Student: The target is an HK97 gp10 family phage protein from the Terrabacteria group: MITLDELGAAISNMVDDYAQDIIVKLEKKLDETAQEIVNYIRTHAPRSGGSKPFADSFVAEPQGSGINKTIVIFSNEKGKLTHLLEFGFTHRSGKYVGPRPFMRPAFDLLTPKMLEDIKSIIEKGDV

The starting design is a 65-residue minibinder: MIEKLLKKAKQILLDAFDVAEKKPKQGNLGAFLEKLKDGFINLKKNKKKLKKEAKADAKEAAKKQ

This is the structural model for those sequences.
Amino acid sequence: MITLDELGAAISNMVDDYAQDIIVKLEKKLDETAQEIVNYIRTHAPRSGGSKPFADSFVAEPQGSGINKTIVIFSNEKGKLTHLLEFGFTHRSGKYVGPRPFMRPAFDLLTPKMLEDIKSIIEKGDV
Amino acid sequence: MIEKLLKKAKQILLDAFDVAEKKPKQGNLGAFLEKLKDGFINLKKNKKKLKKEAKADAKEAAKKQ
Repeated sequence: MITLDELGAAISNMVDDYAQDIIVKLEKKLDETAQEIVNYIRTHAPRSGGSKPFADSFVAEPQGSGINKTIVIFSNEKGKLTHLLEFGFTHRSGKYVGPRPFMRPAFDLLTPKMLEDIKSIIEKGDV
Repeated sequence: MIEKLLKKAKQILLDAFDVAEKKPKQGNLGAFLEKLKDGFINLKKNKKKLKKEAKADAKEAAKKQ
């Protein structure tokens, strides 16, 4: 026979396990999408044998965890941020700052894919 | 009962997803992800409610023998 405390614990554990499973998968999905954006930039930006490999200067920097995770993708040339993209669980996700928004093709390609993957993650979570 | 509760938790997150998706504005990913975050907050609120209701139901059944 299960006690009221045992019932409450079982419900709490099941919901917590489901939520944690989804959060971990979403964190991974954010990391993967950010890396795909960086890879897209490195593949599609012009390359030269000169001293300024602009495409290779982009990095993705994760900040926070869980539902507060944000990834900042940026180019830091000579101590000045010239291009910045915020990506994560925030109203600023997808916000781009820079002289020309050349990340738009990556968004057009990746946004529908990411949304479909997120829906699948939520639907298939079962822990 | 546990399976039903899991499906309800899934539905809370899917409802948040559907609300954001119904206005599929290009380039407004931030609003979508913020709504999904609200879904997780709502899930925590519903977890507490579900625990309270299940305990109340169990207490009522015990009174009736």

How does it sit on the target?

Tutor: It uses two helices. In the first, binder L6, L13 and F17 lie along a surface running from target M14 and Y18 to I122 and L115. The second stretches from the target loop around F89, past I22 and V15, to L4. Every structure and binding effect here is computed, with no experimental measurement behind it. Each candidate is compared with the template, meaning the best design so far.

Student: Is L to I at position 50 favourable or unfavourable for binding?

Tutor: Neither; it looks neutral in the prediction. Binder L50, in the second helix, only grazes target I11, and isoleucine finds no lasting contact, so there seems little to lose here. Binder L6 also slips off target M14. The template stays.

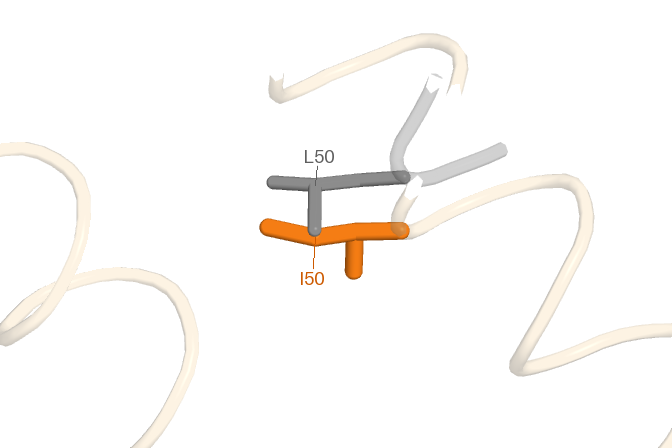
L to I at position 50, with the old side chain gray and the new orange; target residues, blue in close-ups, are too distant to appear here. In every panel, a dashed line is a polar contact in that particular model; a bond that most other predictions lack is treated as absent in the text.

Student: Suppose I order E to Q at position 34. Does it bind better or worse than the template?

Tutor: About the same, by prediction, so it isn't kept. In the second helix, glutamate rests against target H91, whereas glutamine only brushes the loop from G88 to H91. The negative charge appears dispensable.

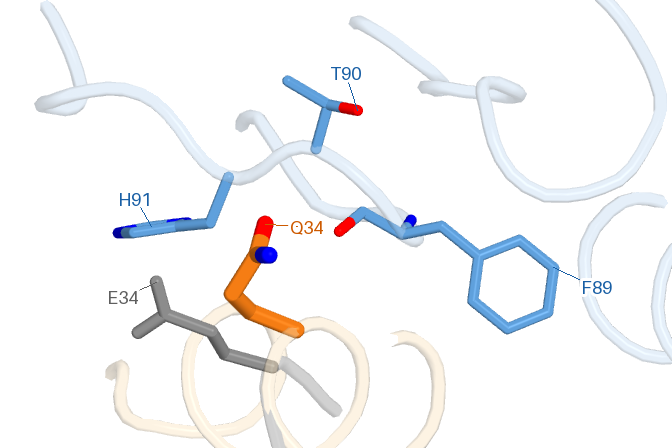
E to Q at position 34, with target F89, T90 and H91.

Student: How would you rate M to L at position 1: helps, hurts or neutral?

Tutor: It hurts predicted binding and is dropped. Methionine, in the binder's opening loop, lies against target L7. With leucine there is no reliably modelled pose, so the contacts cannot explain the loss.

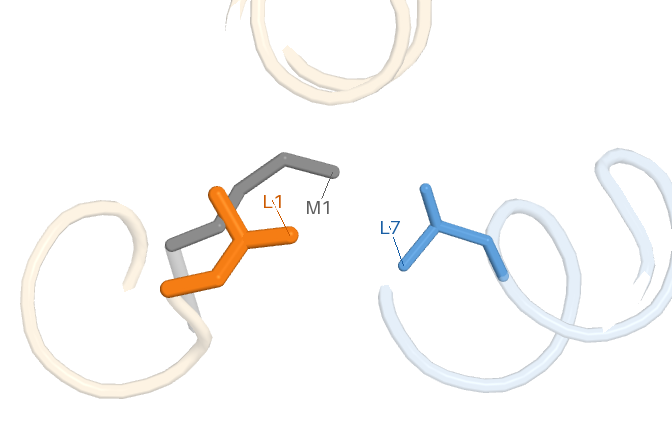
M to L at position 1, with target L7.

Student: Does L to F at position 33 damage binding?

Tutor: It doesn't; predicted binding improves. Leucine, in the second helix, touches target loop residues G88 and F89, while phenylalanine reaches L26, L30 and I118 on the target's helices. The larger ring probably fills that hydrophobic space better. Elsewhere, binder P24 and Q26 gain contacts, and binder E34 leaves target H91. This candidate becomes the template.

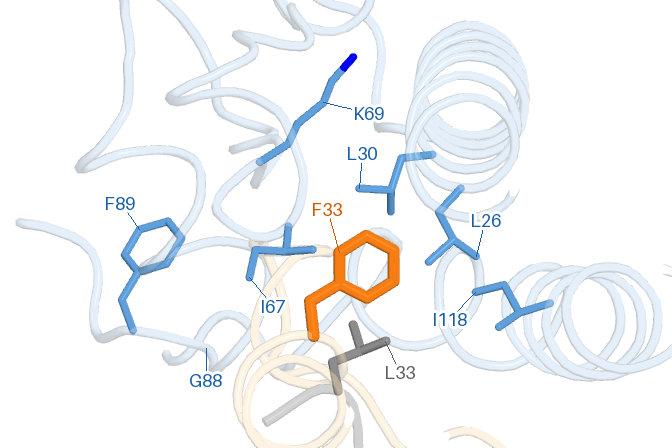
L to F at position 33, with target L26, L30, G88, F89 and I118.

Student: Is K to E at position 51 predicted to strengthen or weaken binding?

Tutor: Predicted to strengthen it, and the substitution is carried forward. Both side chains meet target G8 and I11 from the second helix, so local contacts don't explain the gain. Removing a positive charge may suit this acidic end of the target. Binder F33 also picks up target G88, F89 and M114, while binder P24 and Q26 lose their new contacts.

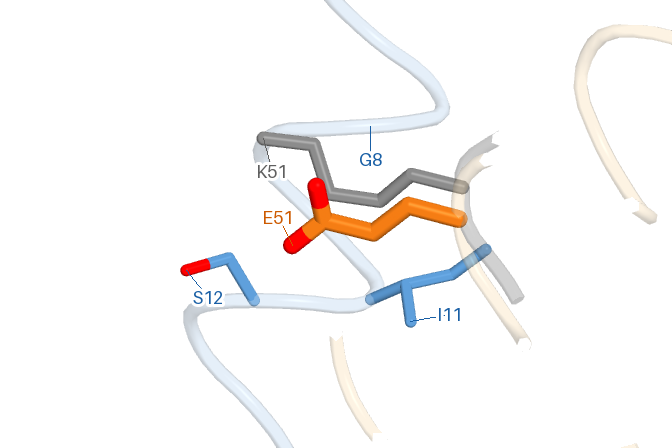
K to E at position 51, with target G8, I11 and S12.

Student: Frankly, is K to W at position 10 bad news?

Tutor: Yes, predicted binding suffers badly. Binder K10, in the first helix, lies against target Y18 and E123 and hydrogen-bonds to the backbone of E123 and G125. Bulky tryptophan probably cannot replace that flexible chain and charged tip, and the candidate has no dependable pose. Lysine stays.

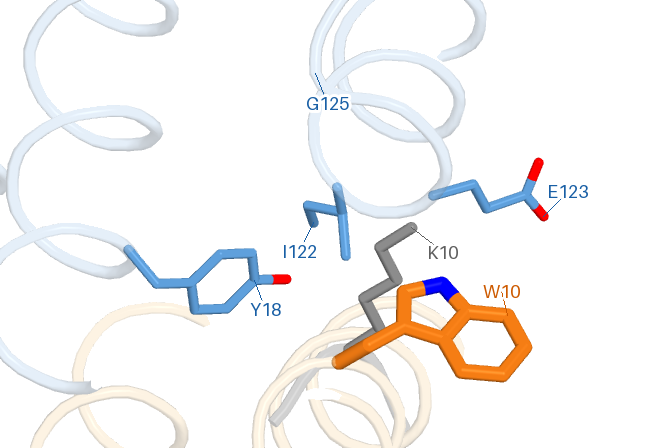
K to W at position 10, with target Y18, I122, E123 and G125.

Student: Would you call F to V at position 40 favourable or unfavourable?

Tutor: Unfavourable for computed binding, so phenylalanine stays. From the second helix, its ring spans target I22, I23, L26 and I67. Valine reaches only I67, and is presumably too short to cover this hydrophobic patch. Binder F33 and L36 also lose touch with target F89.

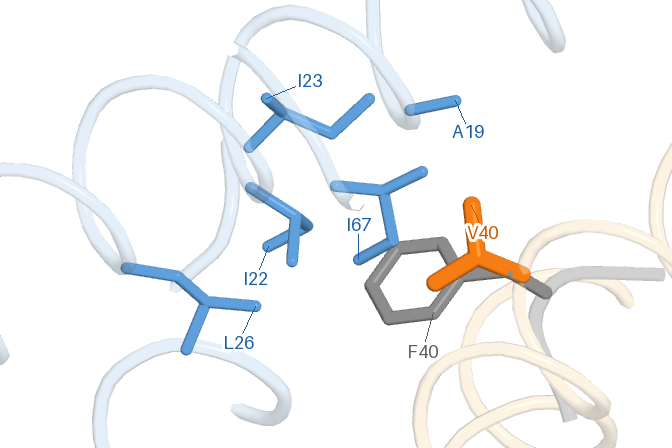
F to V at position 40, with target I22, I23, L26 and I67.

Student: If I order D to W at position 18, should I expect better or worse binding?

Tutor: Worse; predicted binding drops, and the candidate is set aside. Aspartate in the first helix hardly reaches target K119, while tryptophan settles against it. Binder P24 and Q26 regain contacts too, but binder F33 loses target G88, F89 and M114. That loss may outweigh the additions.

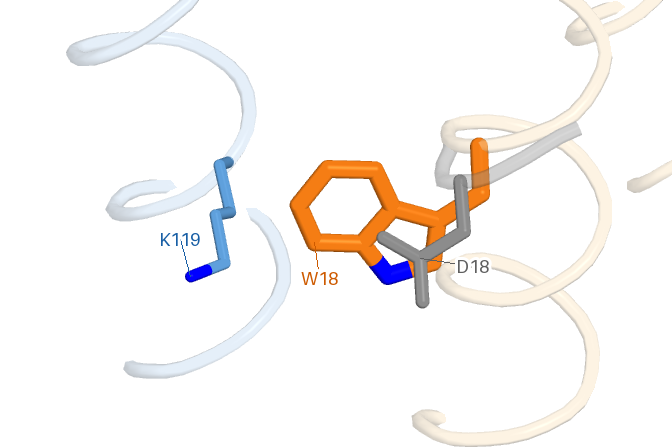
D to W at position 18, with target K119.

Student: Does L to K at position 13 help, hurt or make no difference?

Tutor: It hurts severely in the prediction. Leucine in the first helix nestles against target Y18 and I122, and lysine leaves the binder without a trustworthy placement. Burying a charge among those hydrophobic groups is probably costly. Leucine stays.

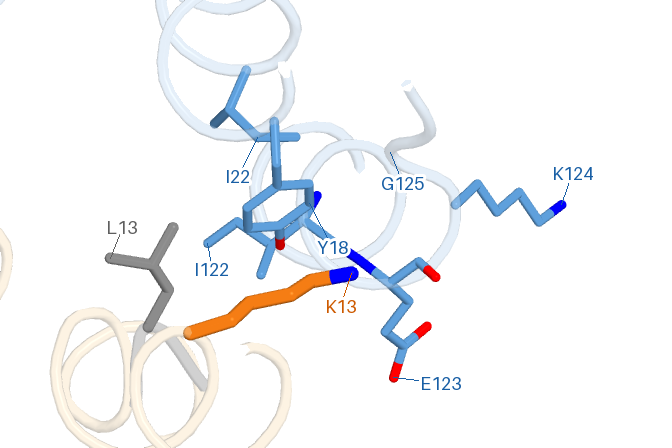
L to K at position 13, laid onto the earlier design's pose, with target Y18, I22 and I122.

Student: Is binding damaged by L to I at position 14?

Tutor: No; modelled binding is stable, and the template is unchanged. Leucine in the first helix touches target I122 and E123. Isoleucine keeps only E123, while binder D18 gains a salt bridge to target K119, which may compensate.

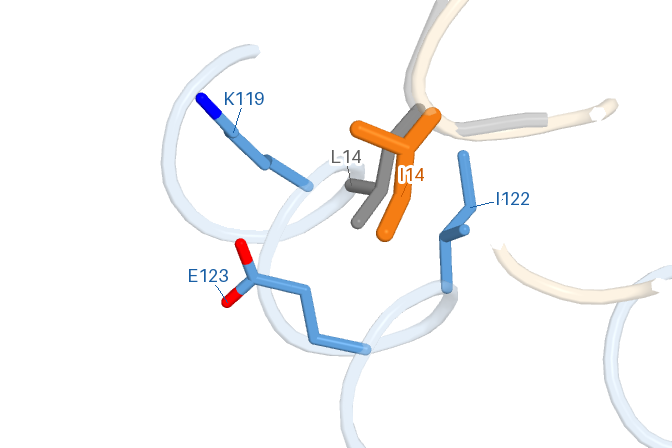
L to I at position 14, with target K119, I122 and E123.

Student: Should L to I at position 29 strengthen or weaken binding?

Tutor: Neither; predicted binding stays about the same, so leucine remains. This second-helix position keeps target Y96, F107 and M114, and trades F87 and T111 for L115. Binder E34 adds a hydrogen bond to target H91. Either hydrophobic shape seems acceptable.

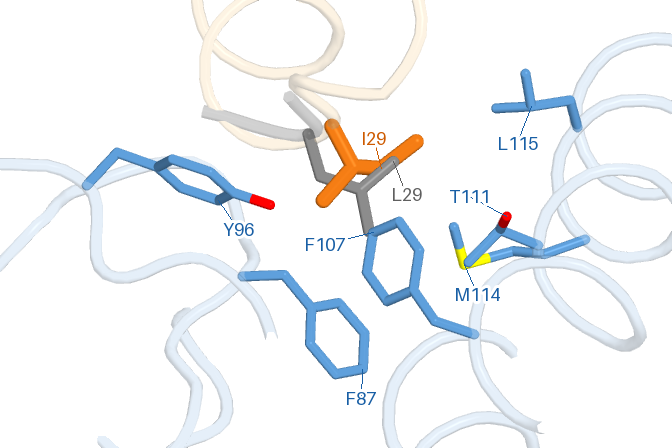
L to I at position 29, with target F87, Y96, F107, T111, M114 and L115.

Student: Is L to Q at position 5 bad news for binding?

Tutor: No, good news: predicted binding rises, and this becomes the template. Both residues lean on target I11 from the first helix, and binder L6 gains target V127. Glutamine may suit a partly exposed edge by keeping the contact while offering its amide to water, though that is an inference.

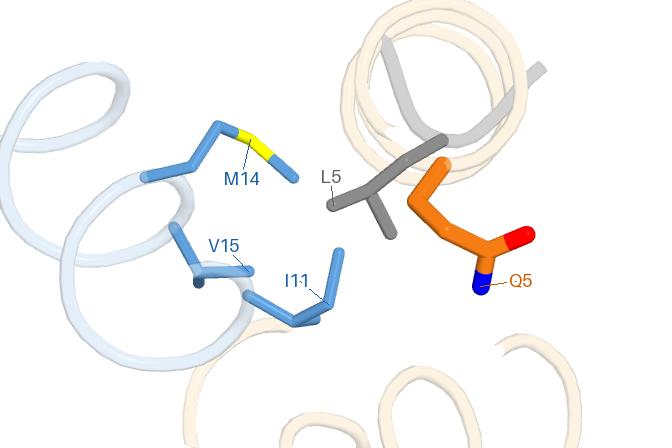
L to Q at position 5, with target I11, M14 and V15.

Student: Is L to A at position 6 favourable or unfavourable?

Tutor: Neither; it is computed as neutral and isn't kept. Alanine in the first helix retains target M14 and V127 but no longer reaches Y18. Binder M1, A9 and L13 lose contacts while K10, G27 and L29 gain others, perhaps evening things out.

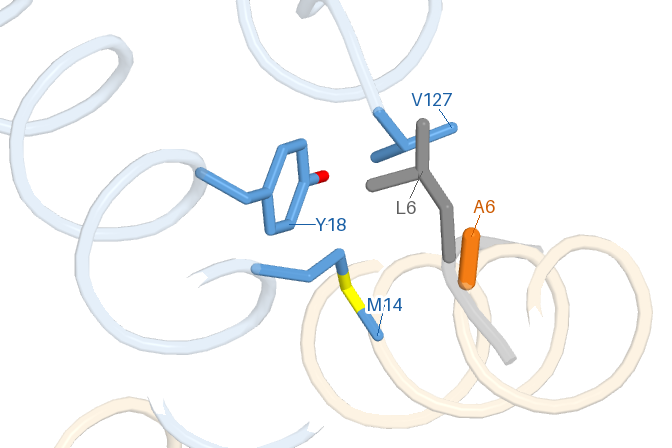
L to A at position 6, with target M14, Y18 and V127.

Student: Would ordering K to A at position 23 get me better or worse binding?

Tutor: Neither; expected binding is about the same. Lysine in this binder loop makes no persistent target contact, nor does alanine, which fits the result. The template stands.

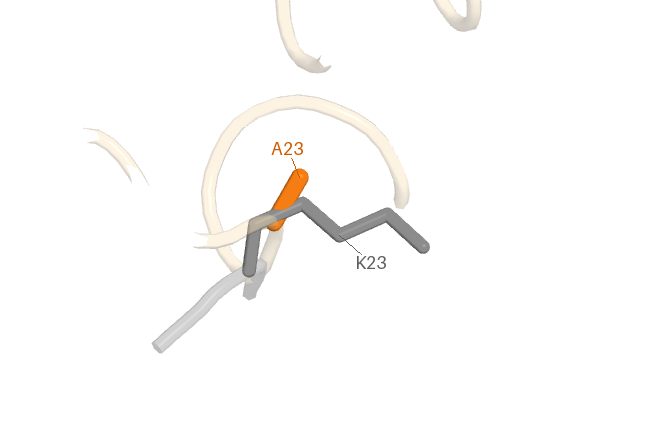
K to A at position 23, with no target residue near enough to draw.

Student: How do you rate K to Y at position 37?

Tutor: Neutral for predicted binding, so lysine stays. From the second helix, it touches target I67 and hydrogen-bonds to N68. Tyrosine keeps I67 and exchanges the hydrogen bond for contact with target F89, apparently an even trade.

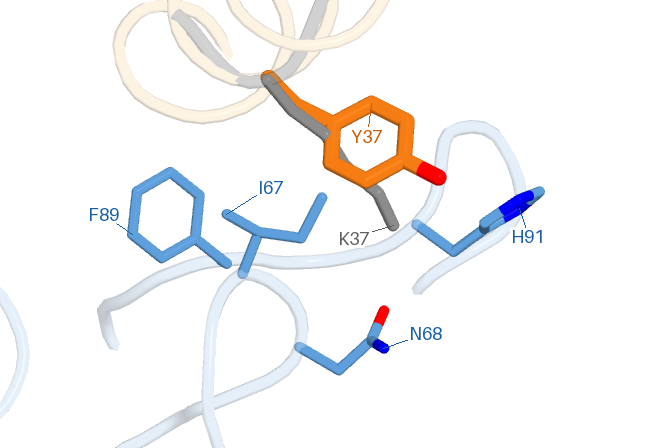
K to Y at position 37, with target I67, N68, F89 and H91.

Student: Does L to F at position 43 damage binding?

Tutor: It does; predicted binding suffers greatly, and the substitution is dropped. Leucine in the second helix fits against target V15 and Y18. Phenylalanine adds target A19, and binder E51 gains a hydrogen bond to target S12. However, binder A9, K10 and L13 lose their packing against target Y18, E123 and I122, respectively. The ring may wedge the first helix out of place.

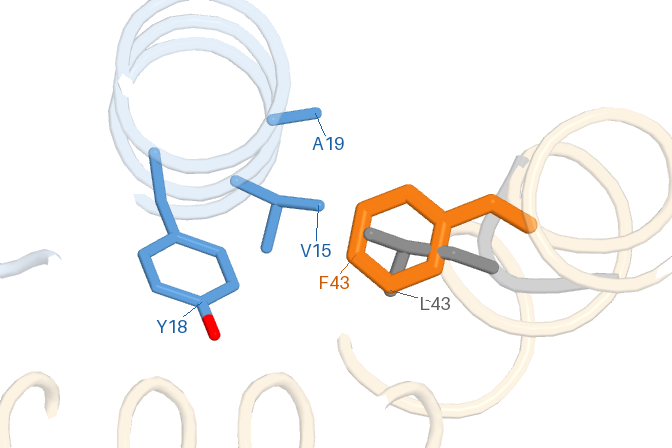
L to F at position 43, with target V15, Y18 and A19.

Student: Is G to N at position 30 expected to strengthen or weaken binding?

Tutor: Neither; the prediction hardly moves, and glycine stays. Early in the second helix, it makes a backbone-to-backbone hydrogen bond with target S93. Asparagine instead hydrogen-bonds to target H91 and lies against H91 and Y96, seemingly an equivalent hold.

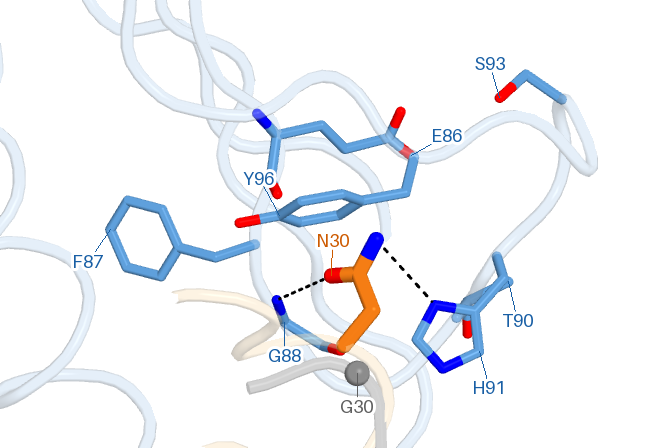
G to N at position 30, with target H91, S93 and Y96 among the surrounding residues.

Student: Plainly, is L to I at position 36 bad news?

Tutor: No, it's neutral news in the prediction. Both side chains meet target F89 from the second helix, suggesting that either branching pattern works, although binder L6 loses target V127. The template holds.

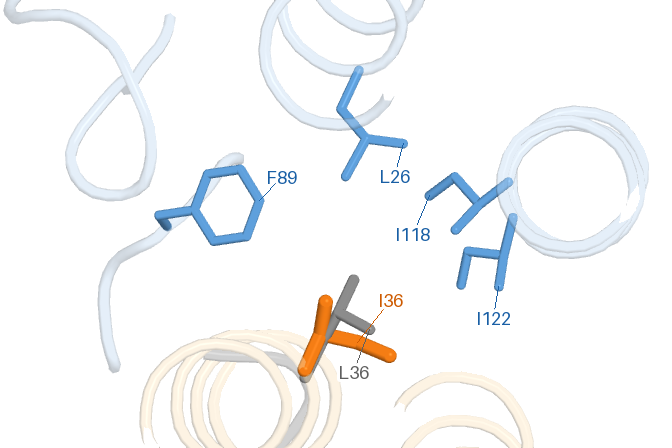
L to I at position 36, with target L26, F89, I118 and I122.

Student: Is E to Y at position 51 favourable or unfavourable?

Tutor: Neither; predicted binding looks similar, so glutamate stays. Tyrosine keeps target G8 and swaps I11 for L7. Binder G30 loses its hydrogen bond to target S93, and binder K59 leaves target L4. Since an uncharged residue does about as well, the earlier gain may owe more to removing lysine than to adding an acid.

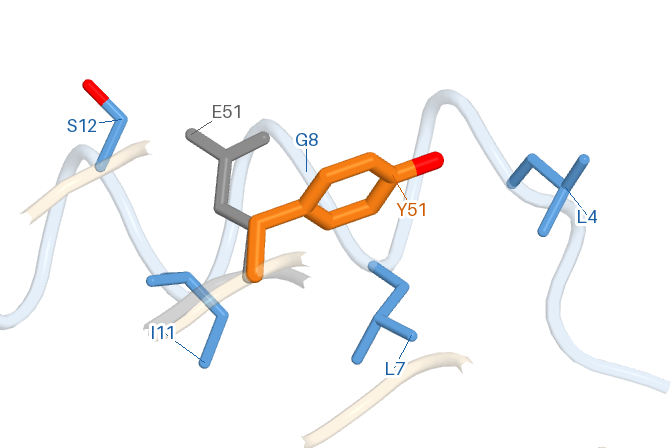
E to Y at position 51, with target L4, L7, G8, I11 and S12.

Student: Which design comes out best overall?

Tutor: The one combining L to Q at position 5, L to F at position 33 and K to E at position 51. It is predicted to bind far better than the start, with a confidently modelled interface: MIEKQLKKAKQILLDAFDVAEKKPKQGNLGAFFEKLKDGFINLKKNKKKLEKEAKADAKEAAKKQ

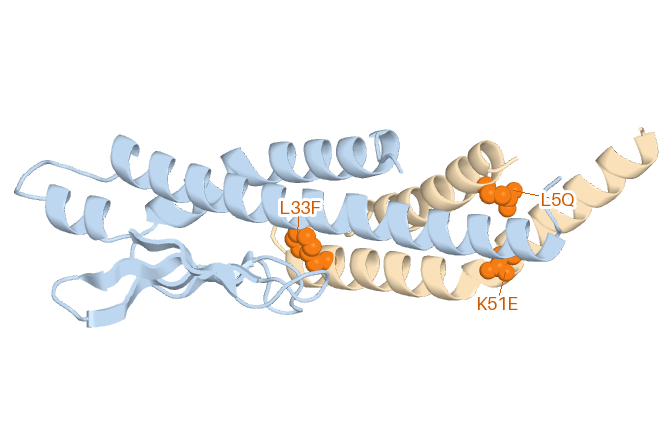
The final complex, with the target pale blue, the binder pale orange and the side chains that differ from the start as orange spheres.

Student: What does this target want from a binder?

Tutor: The predictions favour a hydrophobic core with carefully matched sizes. That means phenylalanine at binder position 33, against target L30, F89, M114 and I118, and at position 40, across target I22, I23, L26 and I67. Around target Y18, they favour leucines at binder positions 13 and 43, plus lysine at 10 to bond with the target's backbone. Binder F17 and F32 also cover target L115 and I118, and binder K47 forms a salt bridge with target D16, though no candidate tests these.

Toward the binder's ends, the predictions prefer methionine at 1, glutamine at 5, and glutamate or tyrosine over lysine at 51. Positions 6, 14, 23, 29, 30, 34, 36, 37 and 50 tolerate the substitutions tried, without clear gain. The changes they argue against are leucine at 1, tryptophan at 10 or 18, a charged lysine at 13, a small valine at 40 and a bulky phenylalanine at 43.